The target is a bacterial carrier domain-containing protein.

Target sequence: MNLTEQVLHVLDNALSLQGRATAFDRDTPLLGSLPELDSMAVLAVITGLENHFAITFSDDELHGAVFATVGSLCDLVEQSLARQAS

Starting nanobody, numbered sequentially along the chain: EVQLVESGGGLVQPGGSLRLSCAASGFTVSNYFMYWVRQAPGKGLEWVSEIMPLTSITKYPQSVRGRFTISRDNAKNTLYLQMNSLRPEDTAVYYCAKPTFYSASREEMFELGVRGQGTLVTVSS

All structures and binding effects described here are computed predictions rather than laboratory measurements.

## Trial 1: F33Y

Relative to the starting design, F33Y makes the predicted interaction neither stronger nor weaker. Binder Phe33, in CDR1, rests against target Asp38, Ser39 and Val42. Tyrosine keeps those contacts and adds a hydrogen bond to the backbone of target Leu37, while a few contacts shift elsewhere. The new bond may only repay the cost of taking the hydroxyl out of water. The starting sequence remains the working design.

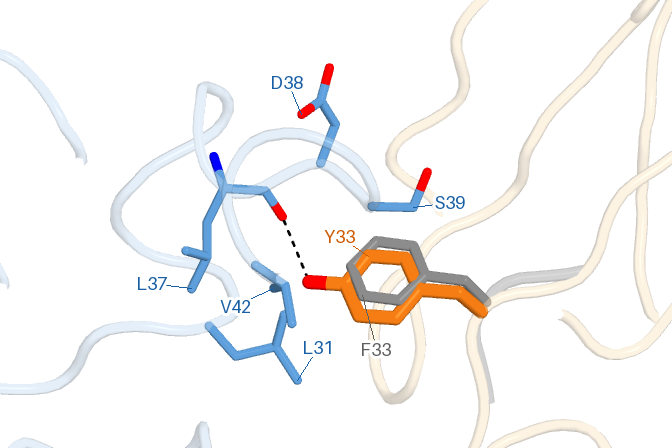
F33Y near target Leu37, Asp38, Ser39 and Val42, with the old side chain gray, the new one orange and target residues blue. Here and below, any dashes link polar atoms that lie close in one sampled model; the text counts only contacts that most of the models share.

## Trial 2: R106I and M109A

The modeled changes are R106I and M109A, and they appear to impair binding severely. In the binder's CDR3, Arg106 lies against target Met40, and Met109 against target Ser39 and Leu43. The variant cannot be placed reliably on the target, so its contacts are unknown. Losing either the charge or methionine's nonpolar bulk could be responsible, and neither change is kept.

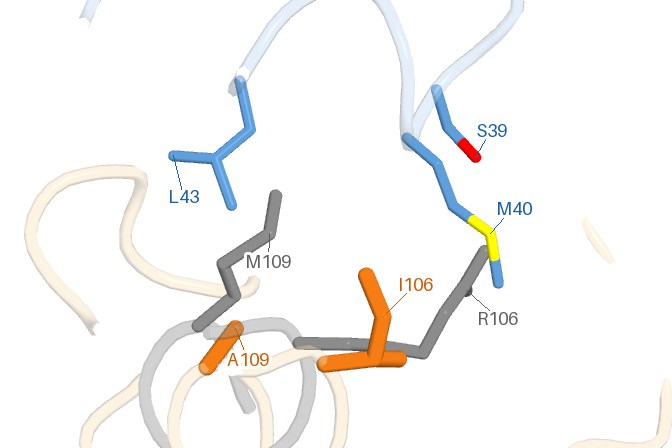
R106I and M109A with target Ser39, Met40 and Leu43.

## Trial 3: A104M and R106W

Should the binder carry A104M and R106W, its affinity is expected to fall sharply. In CDR3, Ala104 only grazes target Leu43, while Arg106 meets target Met40. No dependable binding arrangement emerges with the bulkier pair. Removal of Arg106 is shared with the previous trial, which casts suspicion on it without isolating it. Both changes are dropped.

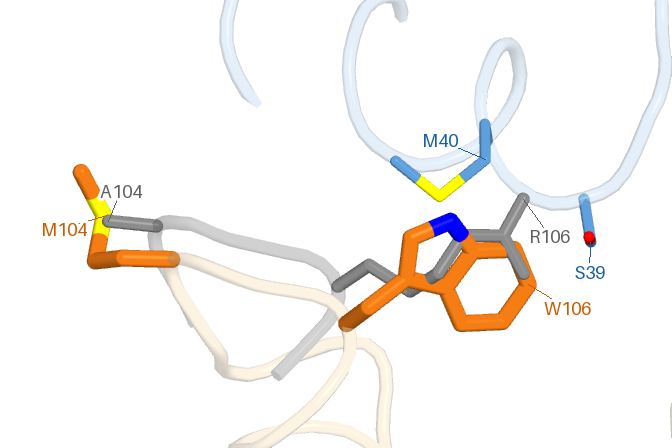
R106W and A104M with target Ser39 and Met40.

## Trial 4: L54F

Predicted affinity after L54F: essentially unchanged. Binder Leu54, in CDR2, touches target Gly64, and the larger phenylalanine also reaches Ala65. Meanwhile, binder Tyr102 loses its hold on target Phe57 and its hydrogen bond to the Ser58 backbone, so gains and losses may cancel. Leu54 stays.

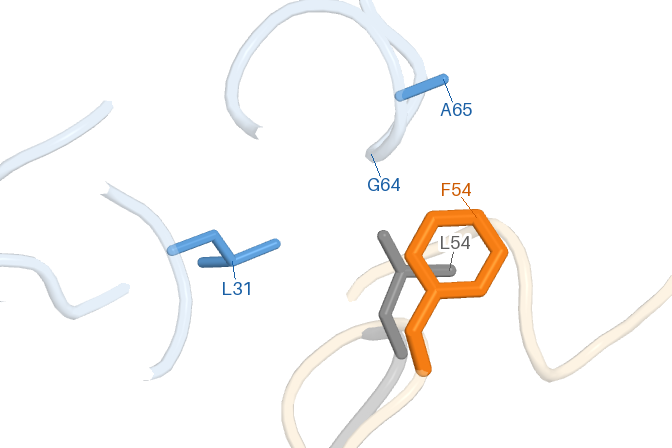
L54F beside target Leu31, Gly64 and Ala65.

## Trial 5: T55H

The model estimates that T55H does not appreciably change binding. Binder Thr55, in CDR2, scarcely reaches target Gly32. Histidine settles against that glycine and hydrogen-bonds to the backbone of target Leu31, but binder Tyr102 loses contact with target Ser58. A polar bond at this edge may be worth little in competition with water. Thr55 is retained.

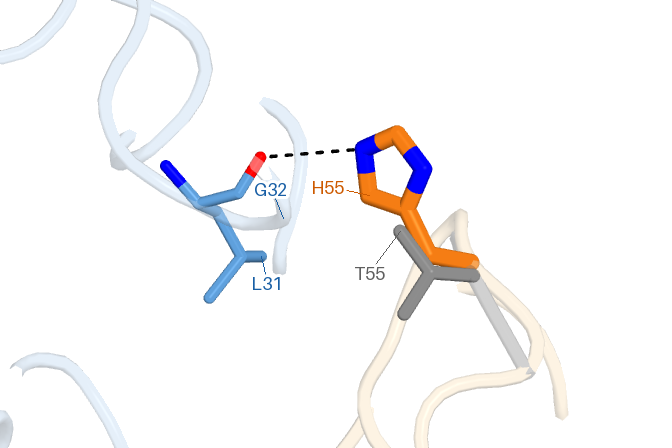
T55H beside target Leu31 and Gly32.

## Trial 6: T55I and K98T

In comparison to the working design, the binder carrying T55I and K98T shows a large loss of predicted affinity. Binder Thr55 only brushes target Gly32, and Lys98, at the base of CDR3, makes no lasting target contact. The variant has no reliable placement, and the old contacts do not explain why. Lys98 might support the loop's shape, but the two effects cannot be separated. Neither change is kept.

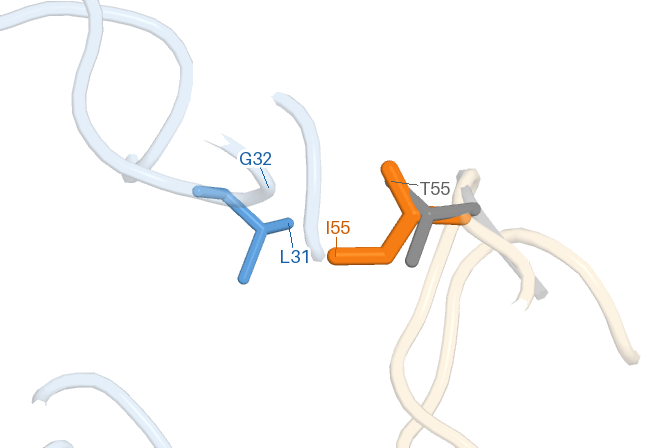
T55I near target Leu31 and Gly32, with the variant overlaid on the earlier design's pose.

## Trial 7: Y102R

Relative to the working design, Y102R makes the predicted interaction stronger. Binder Tyr102, in CDR3, lies along target Phe57, Ser58 and Asp59 and hydrogen-bonds to their backbone. Arginine gives up those bonds, stays against Asp59 and forms a salt bridge with target Glu50. A flexible, positively charged side chain plausibly suits this acidic neighborhood better than an aromatic ring does. Y102R enters the working design.

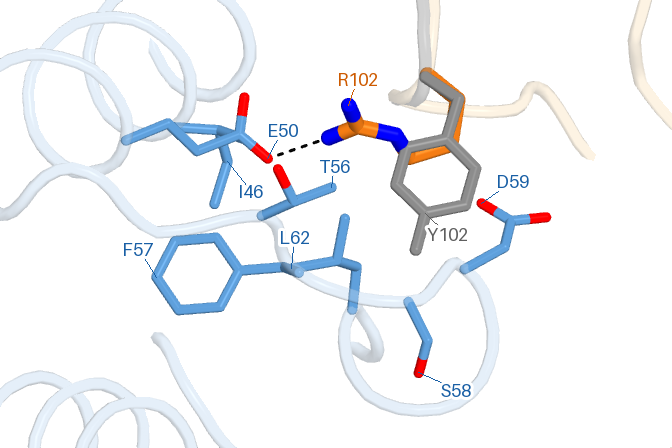
Y102R among target Glu50, Phe57, Ser58 and Asp59.

## Trial 8: Y32W and M52I

Modeled together, Y32W and M52I appear to enhance binding. In CDR1, Tyr32 contacts target His63, whereas the broader tryptophan ring spreads across Asp60, Leu62 and His63. In CDR2, Ile52 keeps methionine's contact with target Asp38 and also rests on Leu31.

Elsewhere, binder Phe101 gains a backbone hydrogen bond to target Asp59, binder Arg102 eases away from that aspartate, and binder Lys59 loses its salt bridge to target Asp38. Fuller packing probably outweighs these losses, though neither change can be credited alone. Both are carried forward.

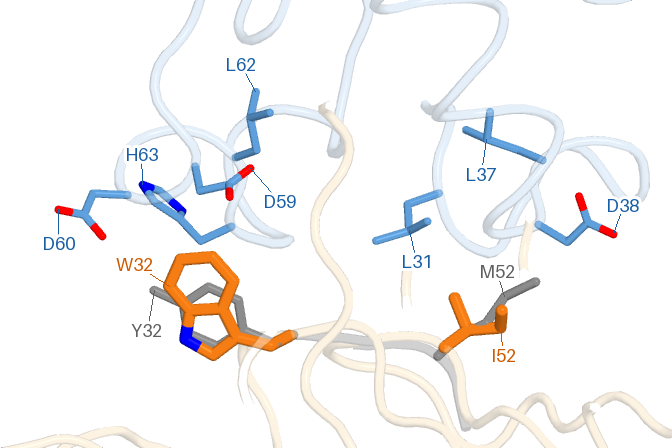
Y32W and M52I with target Leu31, Asp38, Asp60, Leu62 and His63.

## Trial 9: F33N and T55D

Should the binder carry F33N and T55D, its computed affinity drops steeply. Binder Phe33 covers target Asp38, Ser39 and Val42, and Thr55 sits at the fringe by target Gly32. The variant yields no trustworthy complex. Since tyrosine is tolerated at position 33, loss of the ring is a plausible cause, but adding negative charge against an acidic target could also contribute. The pair is discarded.

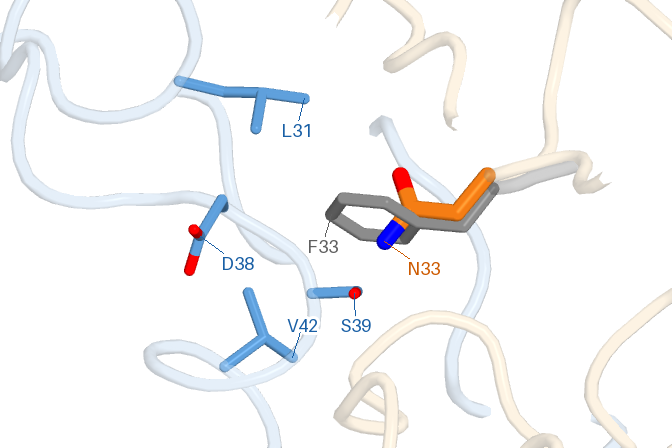
F33N near target Asp38, Ser39 and Val42, with the variant overlaid on the earlier design's pose.

## Trial 10: L112S

Predicted affinity after L112S: reduced. Neither leucine nor serine at this CDR3 position touches the target consistently, and binder Lys59 even regains its salt bridge with target Asp38. The contacts do not account for the loss, though leucine may help brace the loop from within the nanobody. Leu112 stays.

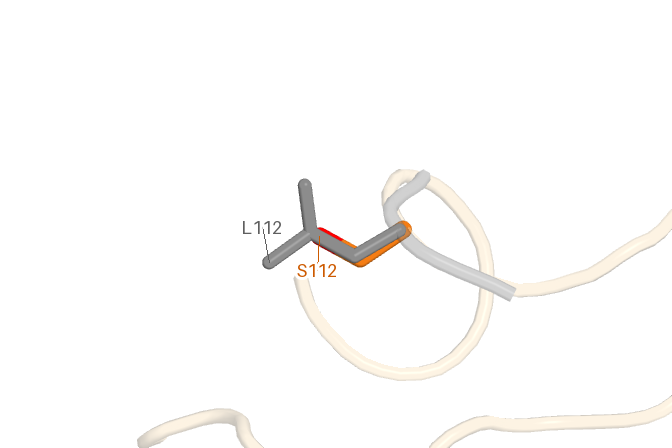
L112S, with no target residue near enough to be drawn.

## Trial 11: A104M

The model estimates that A104M leaves binding about the same. Like alanine, methionine at this CDR3 position only skims target Leu43, so its length adds no useful packing. This points toward R106W as the damaging change in trial 3, although the surrounding sequence now differs. Ala104 is retained.

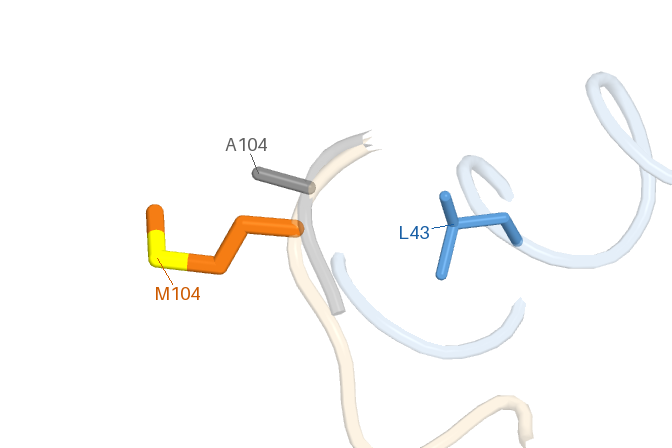
A104M beside target Leu43.

## Trial 12: R102L

In comparison to the working design, the binder carrying R102L shows a loss of predicted affinity. Binder Arg102 now makes only glancing contact with target Phe57 and Asp59, and leucine sits more firmly against Asp59. Closer contact need not help: a nonpolar group can shield a carboxylate from water while offering none of arginine's electrostatic attraction. Arg102 stays.

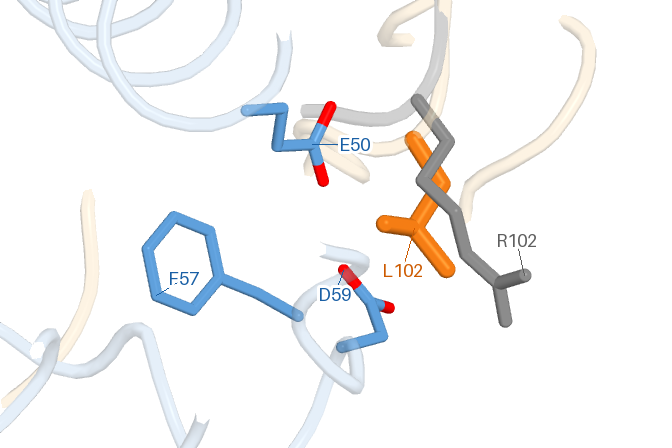
R102L with target Glu50, Phe57 and Asp59.

## Trial 13: Y35R

Relative to the working design, Y35R makes the modeled interaction weaker. Binder Tyr35, in CDR1, both leans on target Ser39 and hydrogen-bonds to it. Arginine keeps a hydrogen bond but loses the packing, and gains elsewhere, including a salt bridge from binder Lys59 to target Asp38, do not compensate. A long, positively charged side chain may be hard to accommodate beside this serine. The change is dropped.

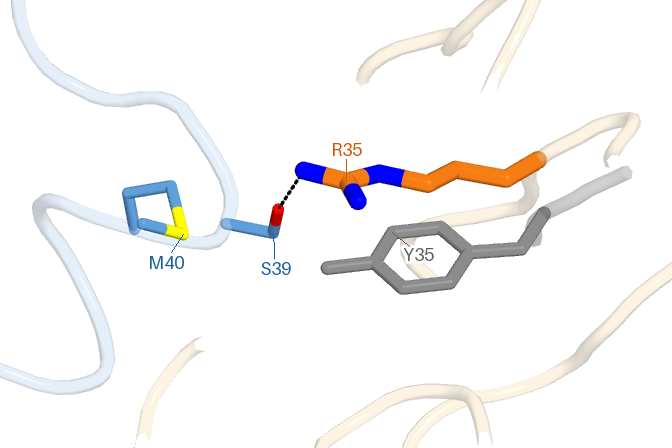
Y35R beside target Ser39 and Met40.

## Trial 14: F33R and F101W

This trial models F33R with F101W, and the pair appears to impair binding greatly. Binder Phe33 and CDR3's Phe101 both contact target Ser39 and Val42, with Phe101 extending to target Leu43 and Leu62. No credible bound position is found for the variant. Burying a charge at position 33 or crowding position 101 could each disrupt this largely nonpolar center. Both phenylalanines stay.

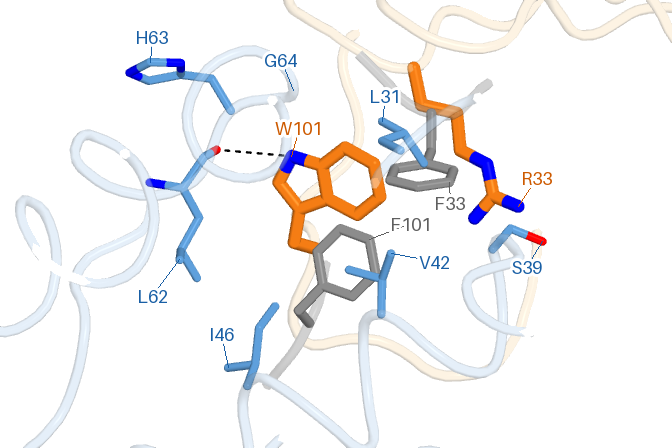
F101W and F33R with target Ser39, Val42, Ile46 and Leu62.

## Trial 15: R106L

Should the binder carry R106L, its affinity is predicted to fall markedly. In the working design, Arg106 forms a salt bridge with target Asp38 and lies along Met40. Leucine preserves the Met40 contact but cannot pair with the aspartate, and binder Phe33 and Ile52 also lose touch with Asp38. This isolated change suggests that nonpolar contact cannot replace arginine's charged tip, consistent with the earlier isoleucine and tryptophan variants. Arg106 is retained.

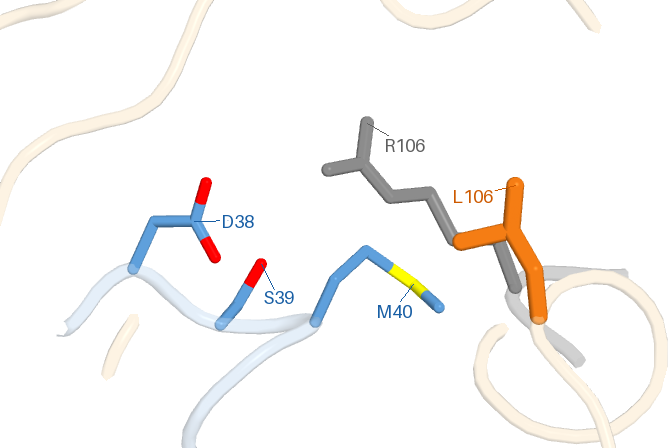
R106L with target Asp38, Ser39 and Met40.

## Trial 16: Y35E

Computed affinity after Y35E: about the same. Glutamate gives up binder Tyr35's hydrogen bond and close contact with target Ser39. Binder Glu50 now presses against that serine and binder Met109 reaches target Met40, while binder Ile52 and Lys59 slip off target Asp38. The tyrosine's hydrogen bond thus seems dispensable, and arginine's earlier penalty more likely reflects its positive charge or length. Tyr35 stays.

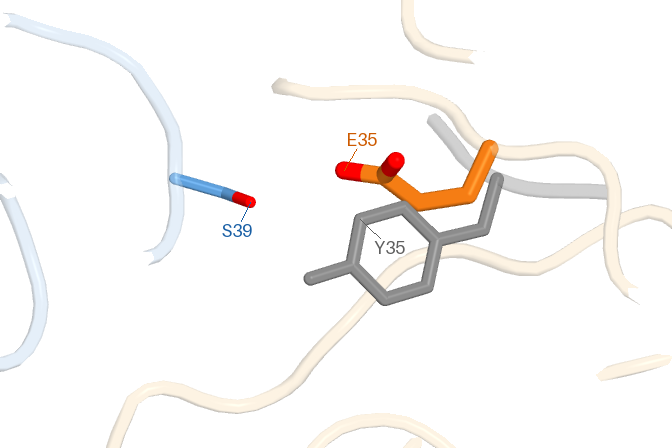
Y35E beside target Ser39.

## Trial 17: F101W and S103L

The model estimates that F101W with S103L greatly diminishes binding. Binder Trp101 retains phenylalanine's contacts and adds target Ile46. Nearby in CDR3, Ser103 only brushes target Leu43, whereas Leu103 lies against target Thr47. These added contacts do not explain the loss, though the extra bulk may strain the loop. Both variants containing Trp101 fare badly, but neither isolates it. The pair is discarded.

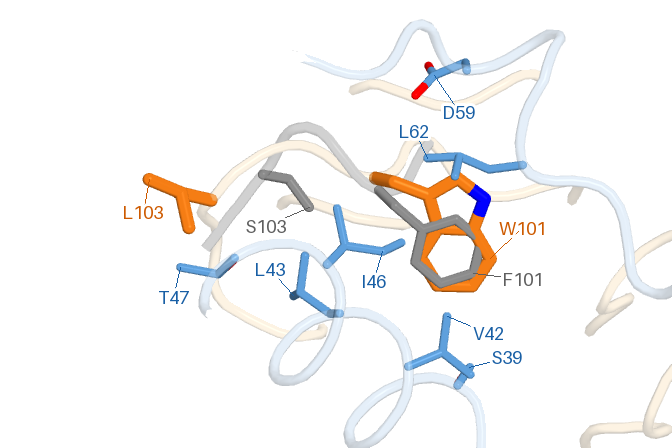
F101W and S103L with target Val42, Leu43, Ile46, Thr47 and Leu62.

## Trial 18: F101L and R102N

In comparison to the working design, the binder carrying F101L and R102N shows no clear change in predicted affinity. Binder Leu101 loses target Ser39 and Leu43 but keeps Val42, Leu62 and the backbone hydrogen bond to Asp59. Binder Asn102 lightly touches target Glu50, Phe57 and Asp59. A smaller hydrophobic residue and a neutral polar one seem adequate together, although opposing effects could be canceling. Neither is adopted.

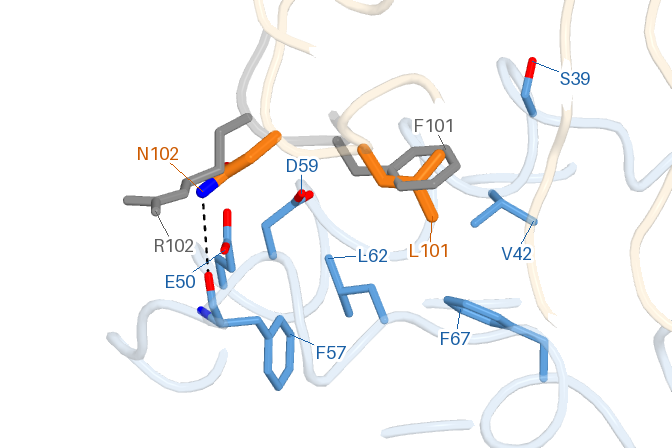
F101L and R102N with target Val42, Glu50, Phe57, Asp59 and Leu62.

## Trial 19: S103G

Relative to the working design, S103G makes the predicted interaction stronger. Glycine, like serine, hardly touches target Leu43. Binder Phe101 loses its backbone hydrogen bond to target Asp59, but a close approach of like charges between binder Glu50 and target Asp38 also disappears. Glycine's backbone freedom may let CDR3 settle in a way that relieves this repulsion, which would fit the poor showing of the bulkier Leu103 variant. S103G is kept.

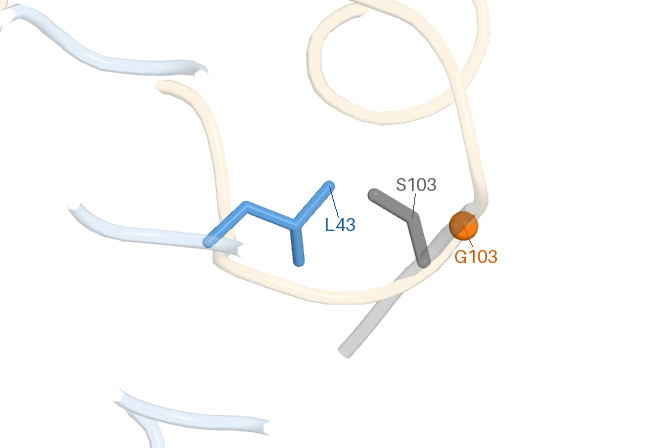
S103G beside target Leu43.

## Final design

The best design combines Y32W, M52I, Y102R and S103G. It is predicted to bind far better than the starting nanobody, and its interface is modeled with confidence.

Final sequence: EVQLVESGGGLVQPGGSLRLSCAASGFTVSNWFMYWVRQAPGKGLEWVSEIIPLTSITKYPQSVRGRFTISRDNAKNTLYLQMNSLRPEDTAVYYCAKPTFRGASREEMFELGVRGQGTLVTVSS

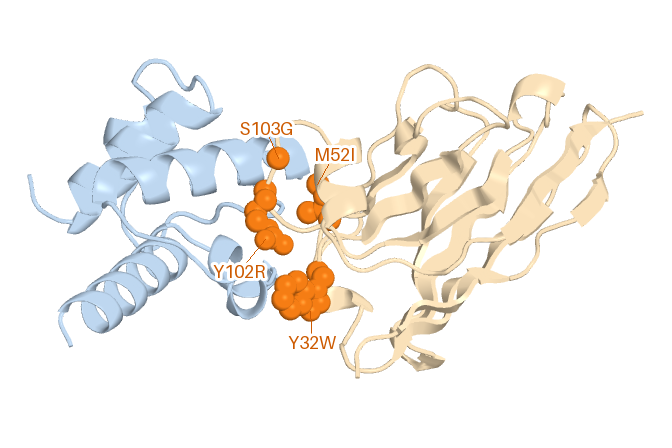
The final complex, with the target pale blue, the binder pale orange and the side chains that differ from the start as orange spheres.

## What the predictions favor

The modeled interface centers on the target's stretch from Asp38 to Leu43. The clearest preference is for arginine at binder position 106, pairing with target Asp38, hydrogen-bonding to Ser39 and lying along Met40. The predictions also favor an aromatic ring at binder position 33 and a medium-sized hydrophobic residue at 101, facing target Val42 and Leu62. Binder Tyr35, Glu50 and Met109 surround target Ser39, although position 35 also accepts glutamate.

Around this center, binder Trp32 and Ile52 are favored as a pair, the first covering target Asp60, Leu62 and His63 and the second target Leu31 and Asp38. CDR3 does best with arginine, or perhaps another polar residue, at 102, glycine at 103 and leucine retained at 112.

The predictions argue against leucine at binder positions 102 and 106, arginine at 35 and serine at 112. With less certainty, because the changes come in pairs, they also disfavor losing the ring at 33, enlarging 101 and 103, and combining T55I with K98T. Extra contacts from positions 54 and 55 bring no predicted gain, so matching charge and leaving CDR3 room to settle appear to matter more than simply touching more of the target.